Substitutions in a minibinder designed against a HigA family antidote protein

The starting design is a helical minibinder of 91 residues that rests its first two helices against a HigA family addiction module antidote protein from a Chloroflexota bacterium. No binding was measured, and all structures and outcomes described here are computed predictions.

Target sequence: MPMKSPPHPGDTVLVLCFEPFDLSITDAATHLKVDETYLAALCEGQDRITADLAVRLEQAFGGTAESWLRLQTAHDLELARSSTCDVERFEPAA

Starting design: SSEEIKEYQDRRLRSIAALPVYVLEDKEPKKEAQPPEIARMMREAIKNFMKRMVRDGMSKSEALKKLEELREEVSNGELKEIIDEVREEFA

Predicted structure:
């Protein structure tokens, strides 16, 4: 069955990185050396995975920074496509 | 409500597979996560999720059913194998 409401990338950070180690947002922010407010917002679906965070997640937990960014990009694209504006394809002069 | 909790749990379980899918579907892998590392992360996340669900009152049978549903949502054979390994250990 196709996924109708794809999870926010922050949900994946929580379930894959933080919850298996019982890390609070505060503990995680301290370990990753990132702003706690940013990390909390990310995990609440109110912010995005940056390249800086992606590299830190790779170093601390595994995966690759590229994969974390692909996950974020896929989420962003789905949101944009569900709100698609009607834009005509630009045609070159004949 | 109980239905809202189940939908939230289902969404969280699907989130576990989200990253591994992109790692294994890379069309031009230049720097890949090593498959053992991603498999380990996914296995540990599923085990933790299952333990939490049963701790919080879900029957073992229902928890295993959720894993089967996840298995059907992923198309990659390596991901299916990871799910099967956890199912056998959990059963």
């Amino acid at each position: 069955m196709p996924m109708k409401s794809p999870p926010h990338p922050g949900d994946t950070v929580l379930v894959l990185c933080f919850e298996p180690f019982d890390l609070s947002i505060t503990d995680a922010a301290t370990h990753l050396k990132v702003d706690e407010t940013y990390l909390a917002a990310l995990c609440e679906g109110q912010d995005r995975i940056t390249a800086d965070l992606a590299v830190r997640l790779e170093q601390a937990f595994g995966g690759t920074a590229e994969s974390w960014l692909r996950l974020q990009t896929a989420h962003d694209l789905e949101l944009a496509r569900s709100s698609t504006c009607d834009v005509e394809r630009f045609e070159p002069a004949a | 409500s109980s239905e809202e909790i189940k939908e939230y749990q289902d969404r969280r379980l699907r989130s576990i597979a989200a990253l591994p899918v992109y790692v294994l579907e890379d069309k031009e892998p230049k720097k890949e996560a090593q498959p053992p590392e991603i498999a380990r992360m996914m296995r540990e996340a599923i085990k933790n999720f299952m333990k939490r669900m049963v701790r919080d009152g879900m029957s073992k049978s229902e928890a295993l059913k959720k894993l089967e549903e996840l298995r059907e949502e992923v198309s990659n054979g390596e991901l299916k194998e990871i799910i099967d390994e956890v199912r056998e250990e959990f059963a």

On the binder's first helix, Arg11 and Arg12 form salt bridges with target Asp11 and Glu19, respectively. Ile16, Leu19 and Tyr22 follow a largely nonpolar surface that runs from target Val15 and Leu16 to Trp68, Leu71 and Ala74. On the second helix, Met41 lies against target Leu16, Phe61 and Gly62, while Asn48 and Arg52 reach the target loop spanning Glu19 to Asp22. Each variant is compared with its parent, the best design up to that point, and all substitutions are in the binder.

Variant 1 changes Ala18 to Asn and Gln34 to Lys, and is predicted to be advantageous. Ala18, on the first helix, grazes target Thr12 and Leu71, whereas Asn18 grazes Pro7. Loop position 34 has no lasting contact in either form. The binder shifts, with its Arg12 taking over the salt bridge to target Asp11 from its Arg11, and its Tyr8 gaining a hydrogen bond to target Glu19. The benefit may lie in this repositioning. Variant 1 becomes the parent.

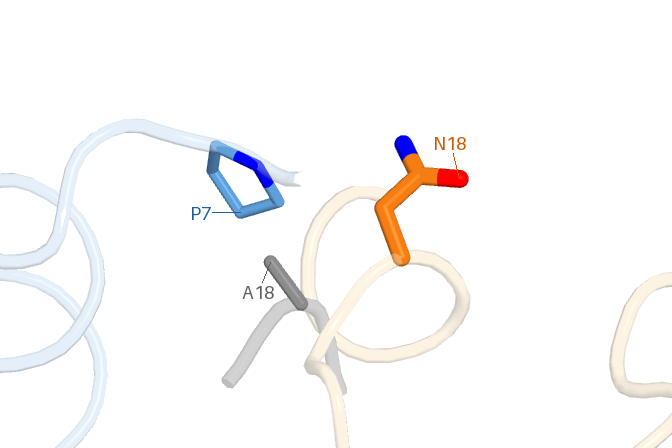
Ala18 to Asn near target Pro7, with the old binder laid onto the new pose, the old side chain gray, the new one orange and target residues blue. In every panel, a dashed line is a polar contact in that particular model; the discussion ignores those that don't recur across predictions.

Variant 2, Ser15 to Met with Pro36 to Ser, is predicted to be severely damaging. No reliable binding arrangement emerges. In the parent, Ser15 lightly touches target Val15, and Pro36 sits in the second helix without engaging the target. Methionine may be too long for position 15, although losing the proline could also alter the helix.

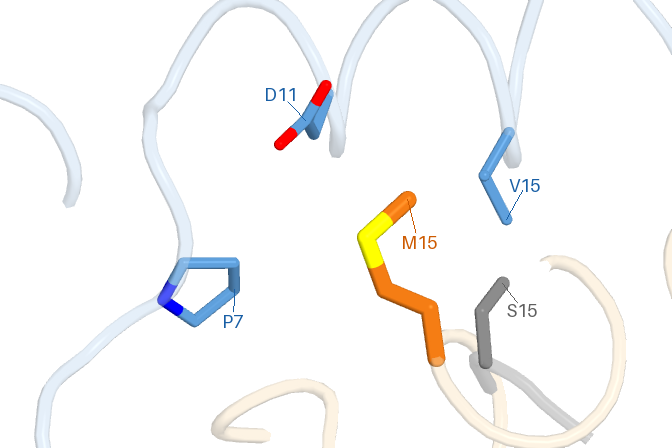
Ser15 to Met, with target Pro7, Asp11 and Val15.

Variant 3 combines Met41 to Gln with Asn48 to Ser, and the predicted damage is large. The parent's Met41 rests on target Phe61, Gly62 and Trp68, and its Asn48 on target Pro20 and Phe21, but the variant cannot be placed with confidence. A polar amide on the aromatic patch beneath position 41 is a plausible cause, though this pair cannot separate the two substitutions.

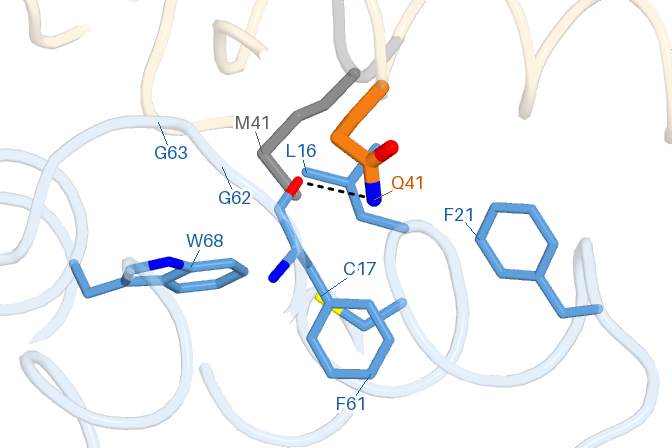
Met41 to Gln, with target residues including Leu16, Phe61, Gly62 and Trp68.

In variant 4, Val23 to Phe and Lys31 to Ser are predicted to be strongly advantageous. Val23, late in the first helix, contacts target Arg70, Leu71 and Ala74. After a shift in pose, Phe23 lies against target Ser67, Trp68 and Leu71, and binder Ile16 meets target Val15. Loop position 31 has no persistent contact before or after, so the likelier explanation is that the larger ring covers the nonpolar surface around Trp68. This variant is the new parent.

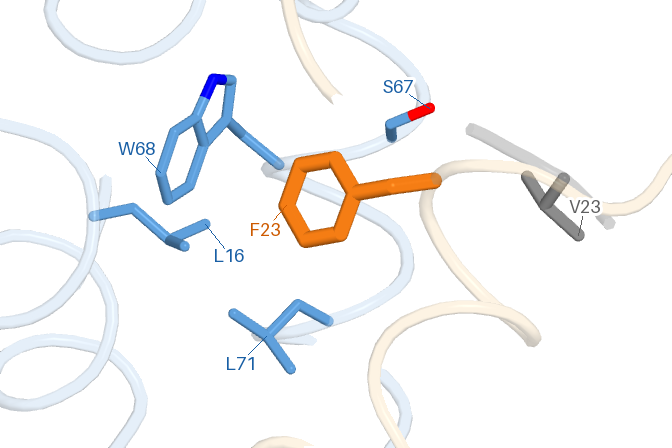
Val23 to Phe beside target Leu16, Ser67, Trp68 and Leu71, with the old binder laid onto the new pose.

Variant 5 carries Glu37 to Asn, Glu44 to Met and Asn48 to Ser, all in the second helix, and is predicted to be advantageous. Position 37 stays on the fringe, near target Phe61. Glu44 touches target Phe21, whereas Met44 covers both Pro20 and Phe21, a better chemical match for these rings than a carboxylate. Ser48 keeps the contact with Pro20 and adds a hydrogen bond to the backbone of target Glu19. All three are carried forward. Since serine is compatible with a gain here, Gln41 becomes the stronger suspect in variant 3.

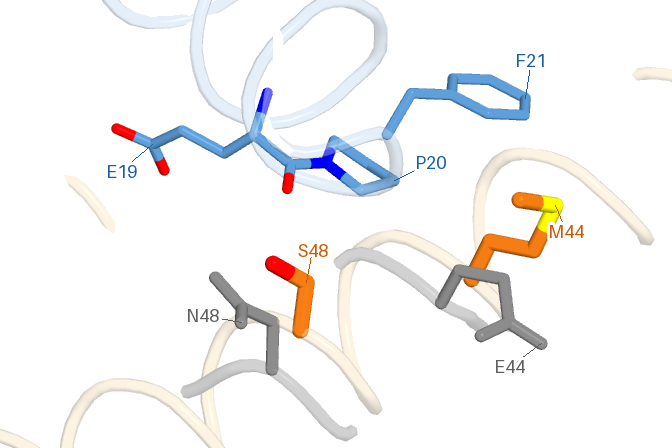
Asn48 to Ser and Glu44 to Met, with target Glu19, Pro20 and Phe21.

For variant 6, Glu25 to Ala with Glu73 to Leu, the predicted effect is advantageous. Loop residue Glu25 has no regular target contact and Ala25 only brushes target Arg70, while position 73, in the third helix, stays out of the interface. The contacts do not explain the gain. This variant replaces the parent.

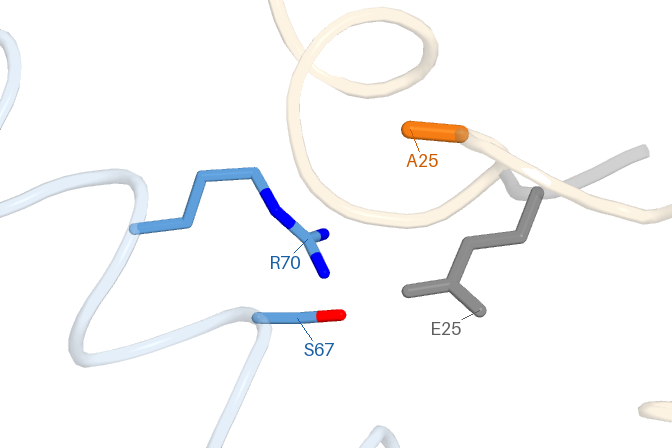
Glu25 to Ala, with target Ser67 and Arg70.

Variant 7 makes the substitutions Asn37 to Glu and Glu78 to Asp, which are predicted to be tolerated, with no clear change. Asn37 skims target Gly62, and Glu37 skims Gly62 and Gly63. Position 78, in the fourth helix, engages the target in neither form. Such marginal positions probably ask little of a side chain, and the parent is retained.

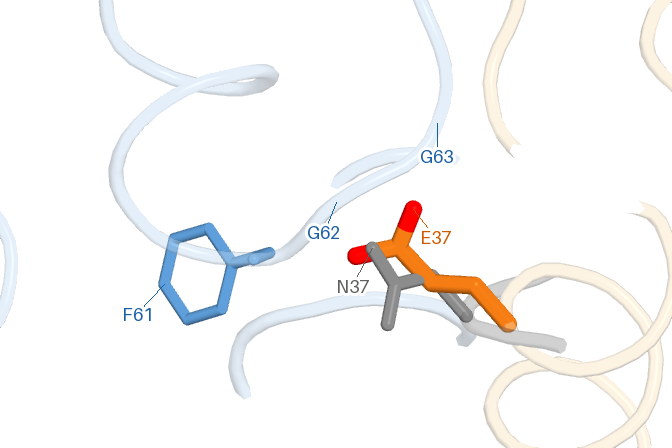
Asn37 to Glu, with target Phe61, Gly62 and Gly63.

Ser15 to Ala and Glu72 to Arg, in variant 8, are predicted to be neutral. Ser15 lightly touches target Pro7, Asp11, Thr12 and Val15, while Ala15 settles on Pro7 and Asp11. The serine hydroxyl therefore seems dispensable. The charge reversal at position 72 lies outside the interface, and neither change is kept.

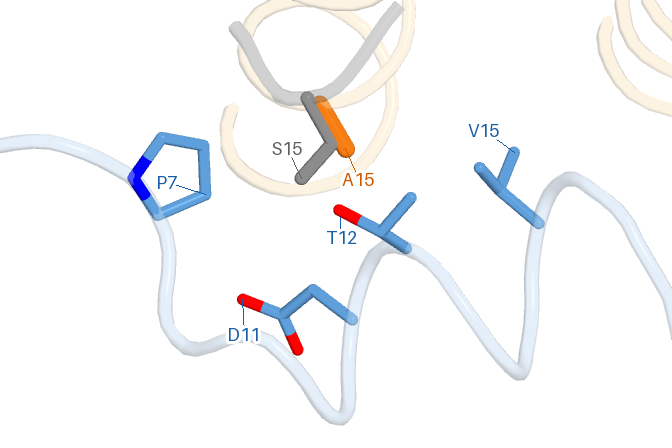
Ser15 to Ala, with target Pro7, Asp11, Thr12 and Val15.

Variant 9 pairs Ser15 to Ala with Asn37 to Glu and is predicted to be tolerated, without benefit. Ala15 again rests on target Pro7 and Asp11, and Glu37 sits more firmly against target Gly62 than Asn37 does. These small gains in contact bring no evident advantage, so the parent stands.

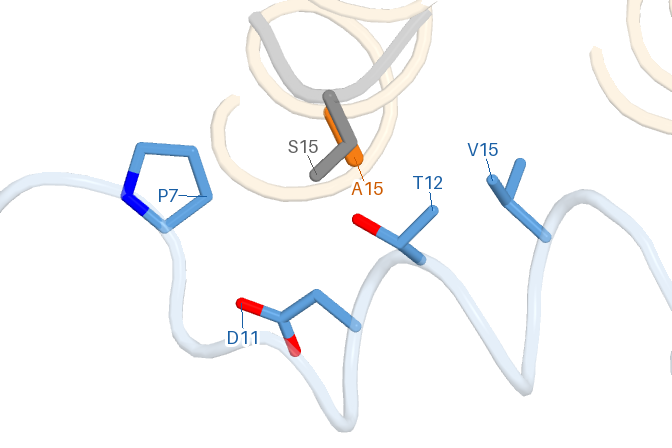
Ser15 to Ala, surrounded by target Pro7, Asp11, Thr12 and Val15.

Variant 10 changes Ile16 to Met and Leu19 to Tyr, a combination predicted to be highly damaging. Position 16 still contacts target Val15, and position 19 target Leu16, but binder Arg12 loses its salt bridge to target Asp11 and its contact with Leu14. The longer or bulkier side chains may seat the first helix less well, though their separate effects are unknown.

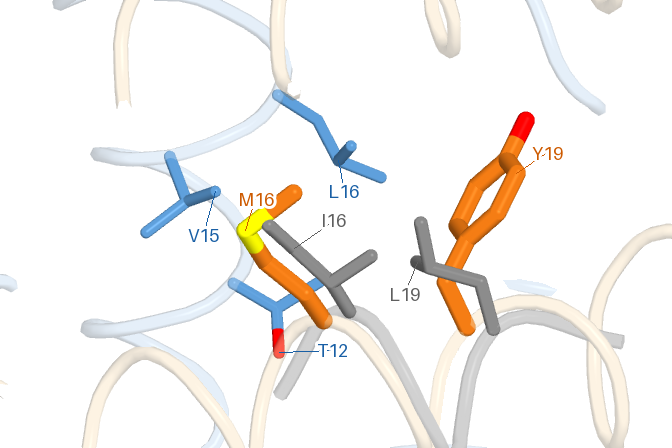
Leu19 to Tyr and Ile16 to Met, with target Thr12, Val15 and Leu16.

In variant 11, Met41 to Gln and Arg52 to Gly are predicted to be severely damaging. Gln41 stays on target Leu16 and hydrogen bonds to its backbone, but gives up the methionine's contacts with Phe61 and Gly62. Gly52 loses the arginine's hydrogen bond to the backbone of target Glu19 and its salt bridge with Asp22. As in variant 3, glutamine appears a poor replacement for nonpolar packing.

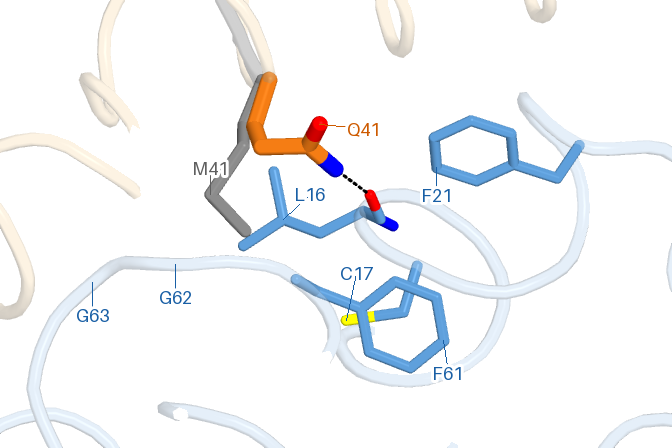
Met41 to Gln, with target residues including Leu16, Phe61 and Gly62.

Variant 12 introduces Arg14 to Asn and Phe23 to His, and heavy damage is predicted. Asn14 no longer reaches target Pro7. Of the phenylalanine's partners, target Leu16, Ser67 and Trp68, His23 retains only Ser67, and the pose shifts. A smaller, polar ring probably suits this patch poorly, although the loss of Arg14 may contribute.

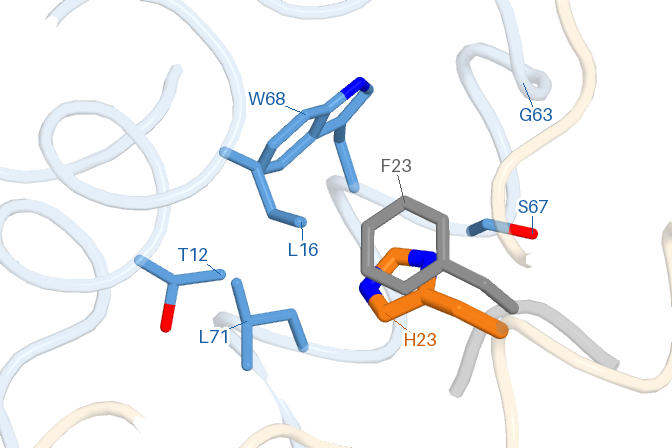
Phe23 to His, with target residues including Leu16, Ser67 and Trp68.

Ser15 to Asn with Phe23 to Tyr, variant 13, is predicted to be strongly damaging. Asn15 contacts target Pro7 and hydrogen bonds to Thr12. Tyr23 touches target Leu16 and Gly63 and makes a backbone hydrogen bond with Ser67, but leaves Trp68. Binder Arg12 and Arg14 also lose packing. Extra bulk at either substituted position could disturb the helix, and the new hydrogen bonds do not compensate.

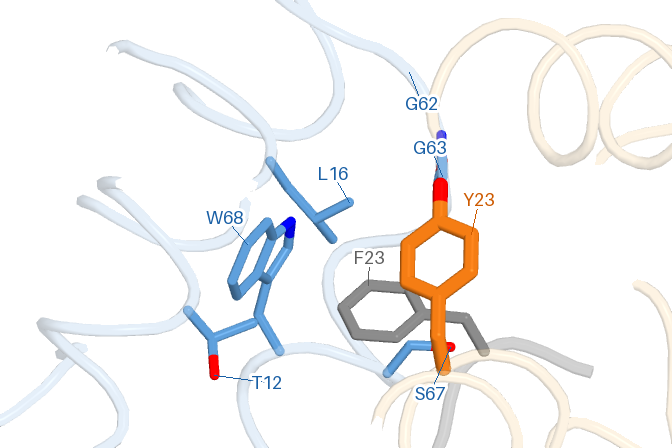
Phe23 to Tyr, with target residues including Leu16, Gly63, Ser67 and Trp68.

Variant 14, Tyr8 to Lys with Arg52 to Gly, is predicted to be tolerated, performing about as well as the parent. Tyr8's hydrogen bond to target Glu19 disappears, as do Arg52's links to Glu19 and Asp22, and neither new residue holds a contact. These polar interactions apparently add little, which points to Gln41 as the main liability in variant 11. The parent is kept.

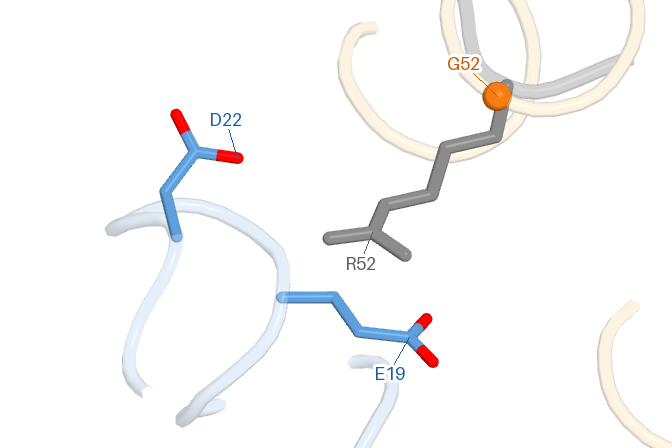
Arg52 to Gly, with target Glu19 and Asp22.

Variant 15 changes Arg11 to Trp and Ala45 to Val, with a predicted effect that is severely damaging. In the parent, Arg11 pairs with target Asp11 and Ala45 rests on target Leu16, whereas the variant has no dependable pose. Tryptophan cannot form the salt bridge, and branched valine may crowd Leu16, so either could be responsible.

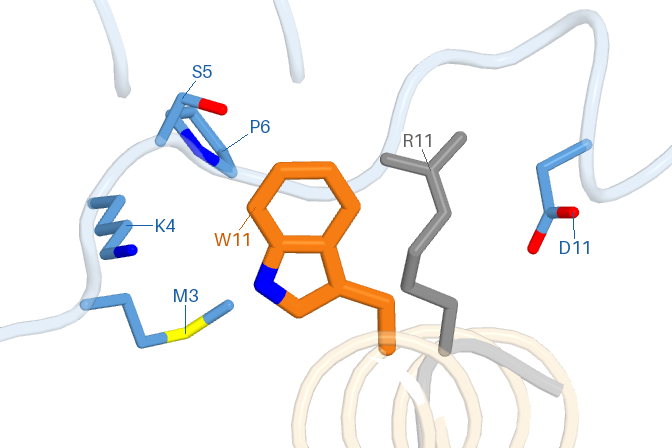
Arg11 to Trp, with target Met3, Lys4, Ser5, Pro6 and Asp11.

In variant 16, Tyr22 to Phe and Arg52 to Gln are predicted to be damaging. Phe22 preserves the tyrosine's backbone hydrogen bonds with target Ser67 and Arg70 and its packing against Arg70, Leu71 and Ala74. Gln52 hydrogen bonds to target Glu19 but loses the salt bridge to Asp22. Because variant 14 loses that bridge without penalty, the contacts offer no clear explanation.

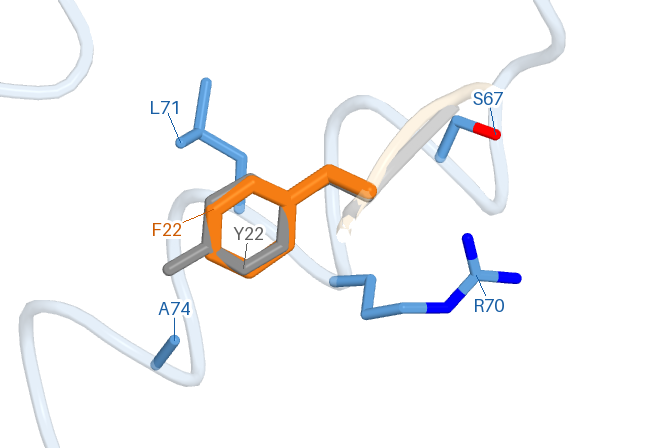
Tyr22 to Phe, with target Ser67, Arg70, Leu71 and Ala74.

Variant 17 combines Arg14 to Tyr with Phe23 to Ser and is predicted to be highly damaging. Position 14 moves from target Pro7 to Met3, and Ser23 only grazes target Ser67, leaving Leu16 and Trp68. The pose shifts, and binder Arg12 loses its salt bridge to target Asp11. Removing the ring at position 23 is a likely cause, though again it is not isolated.

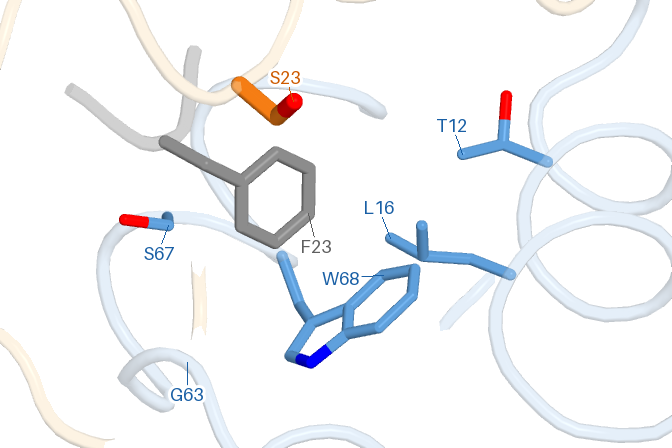
Phe23 to Ser, with target residues including Leu16, Ser67 and Trp68.

The best design is variant 6, which has a confidently modelled interface and is predicted to be far better than the start. It carries Ala18 to Asn, Val23 to Phe, Glu25 to Ala, Lys31 to Ser, Gln34 to Lys, Glu37 to Asn, Glu44 to Met, Asn48 to Ser and Glu73 to Leu.

Final design: SSEEIKEYQDRRLRSIANLPVYFLADKEPKSEAKPPNIARMMRMAIKSFMKRMVRDGMSKSEALKKLEELRELVSNGELKEIIDEVREEFA

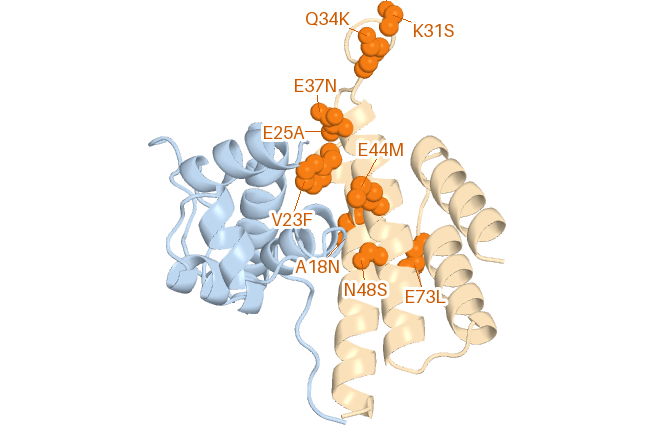
The final complex, with the target pale blue, the binder pale orange and side chains that differ from the start as orange spheres.

Against this target, the predictions favor nonpolar coverage of the surface formed by its Val15, Leu16, Phe61 and Trp68. Binder Phe23 and Met41 have the best support, with Ile16 and Leu19 alongside them, Tyr22 over target Arg70, Leu71 and Ala74, and Met44 and Ser48 on the loop around target Pro20. Small residues appear to suit binder positions 15 and 45. Binder Arg11 and Arg12 provide positive charge for target Asp11, whereas the polar contacts of binder Tyr8 and Arg52 seem expendable. Because every variant combines substitutions, these assignments are inferences. The predictions argue most consistently against polar replacements at positions 23 and 41, and more tentatively against added bulk at 15, 19 and 45.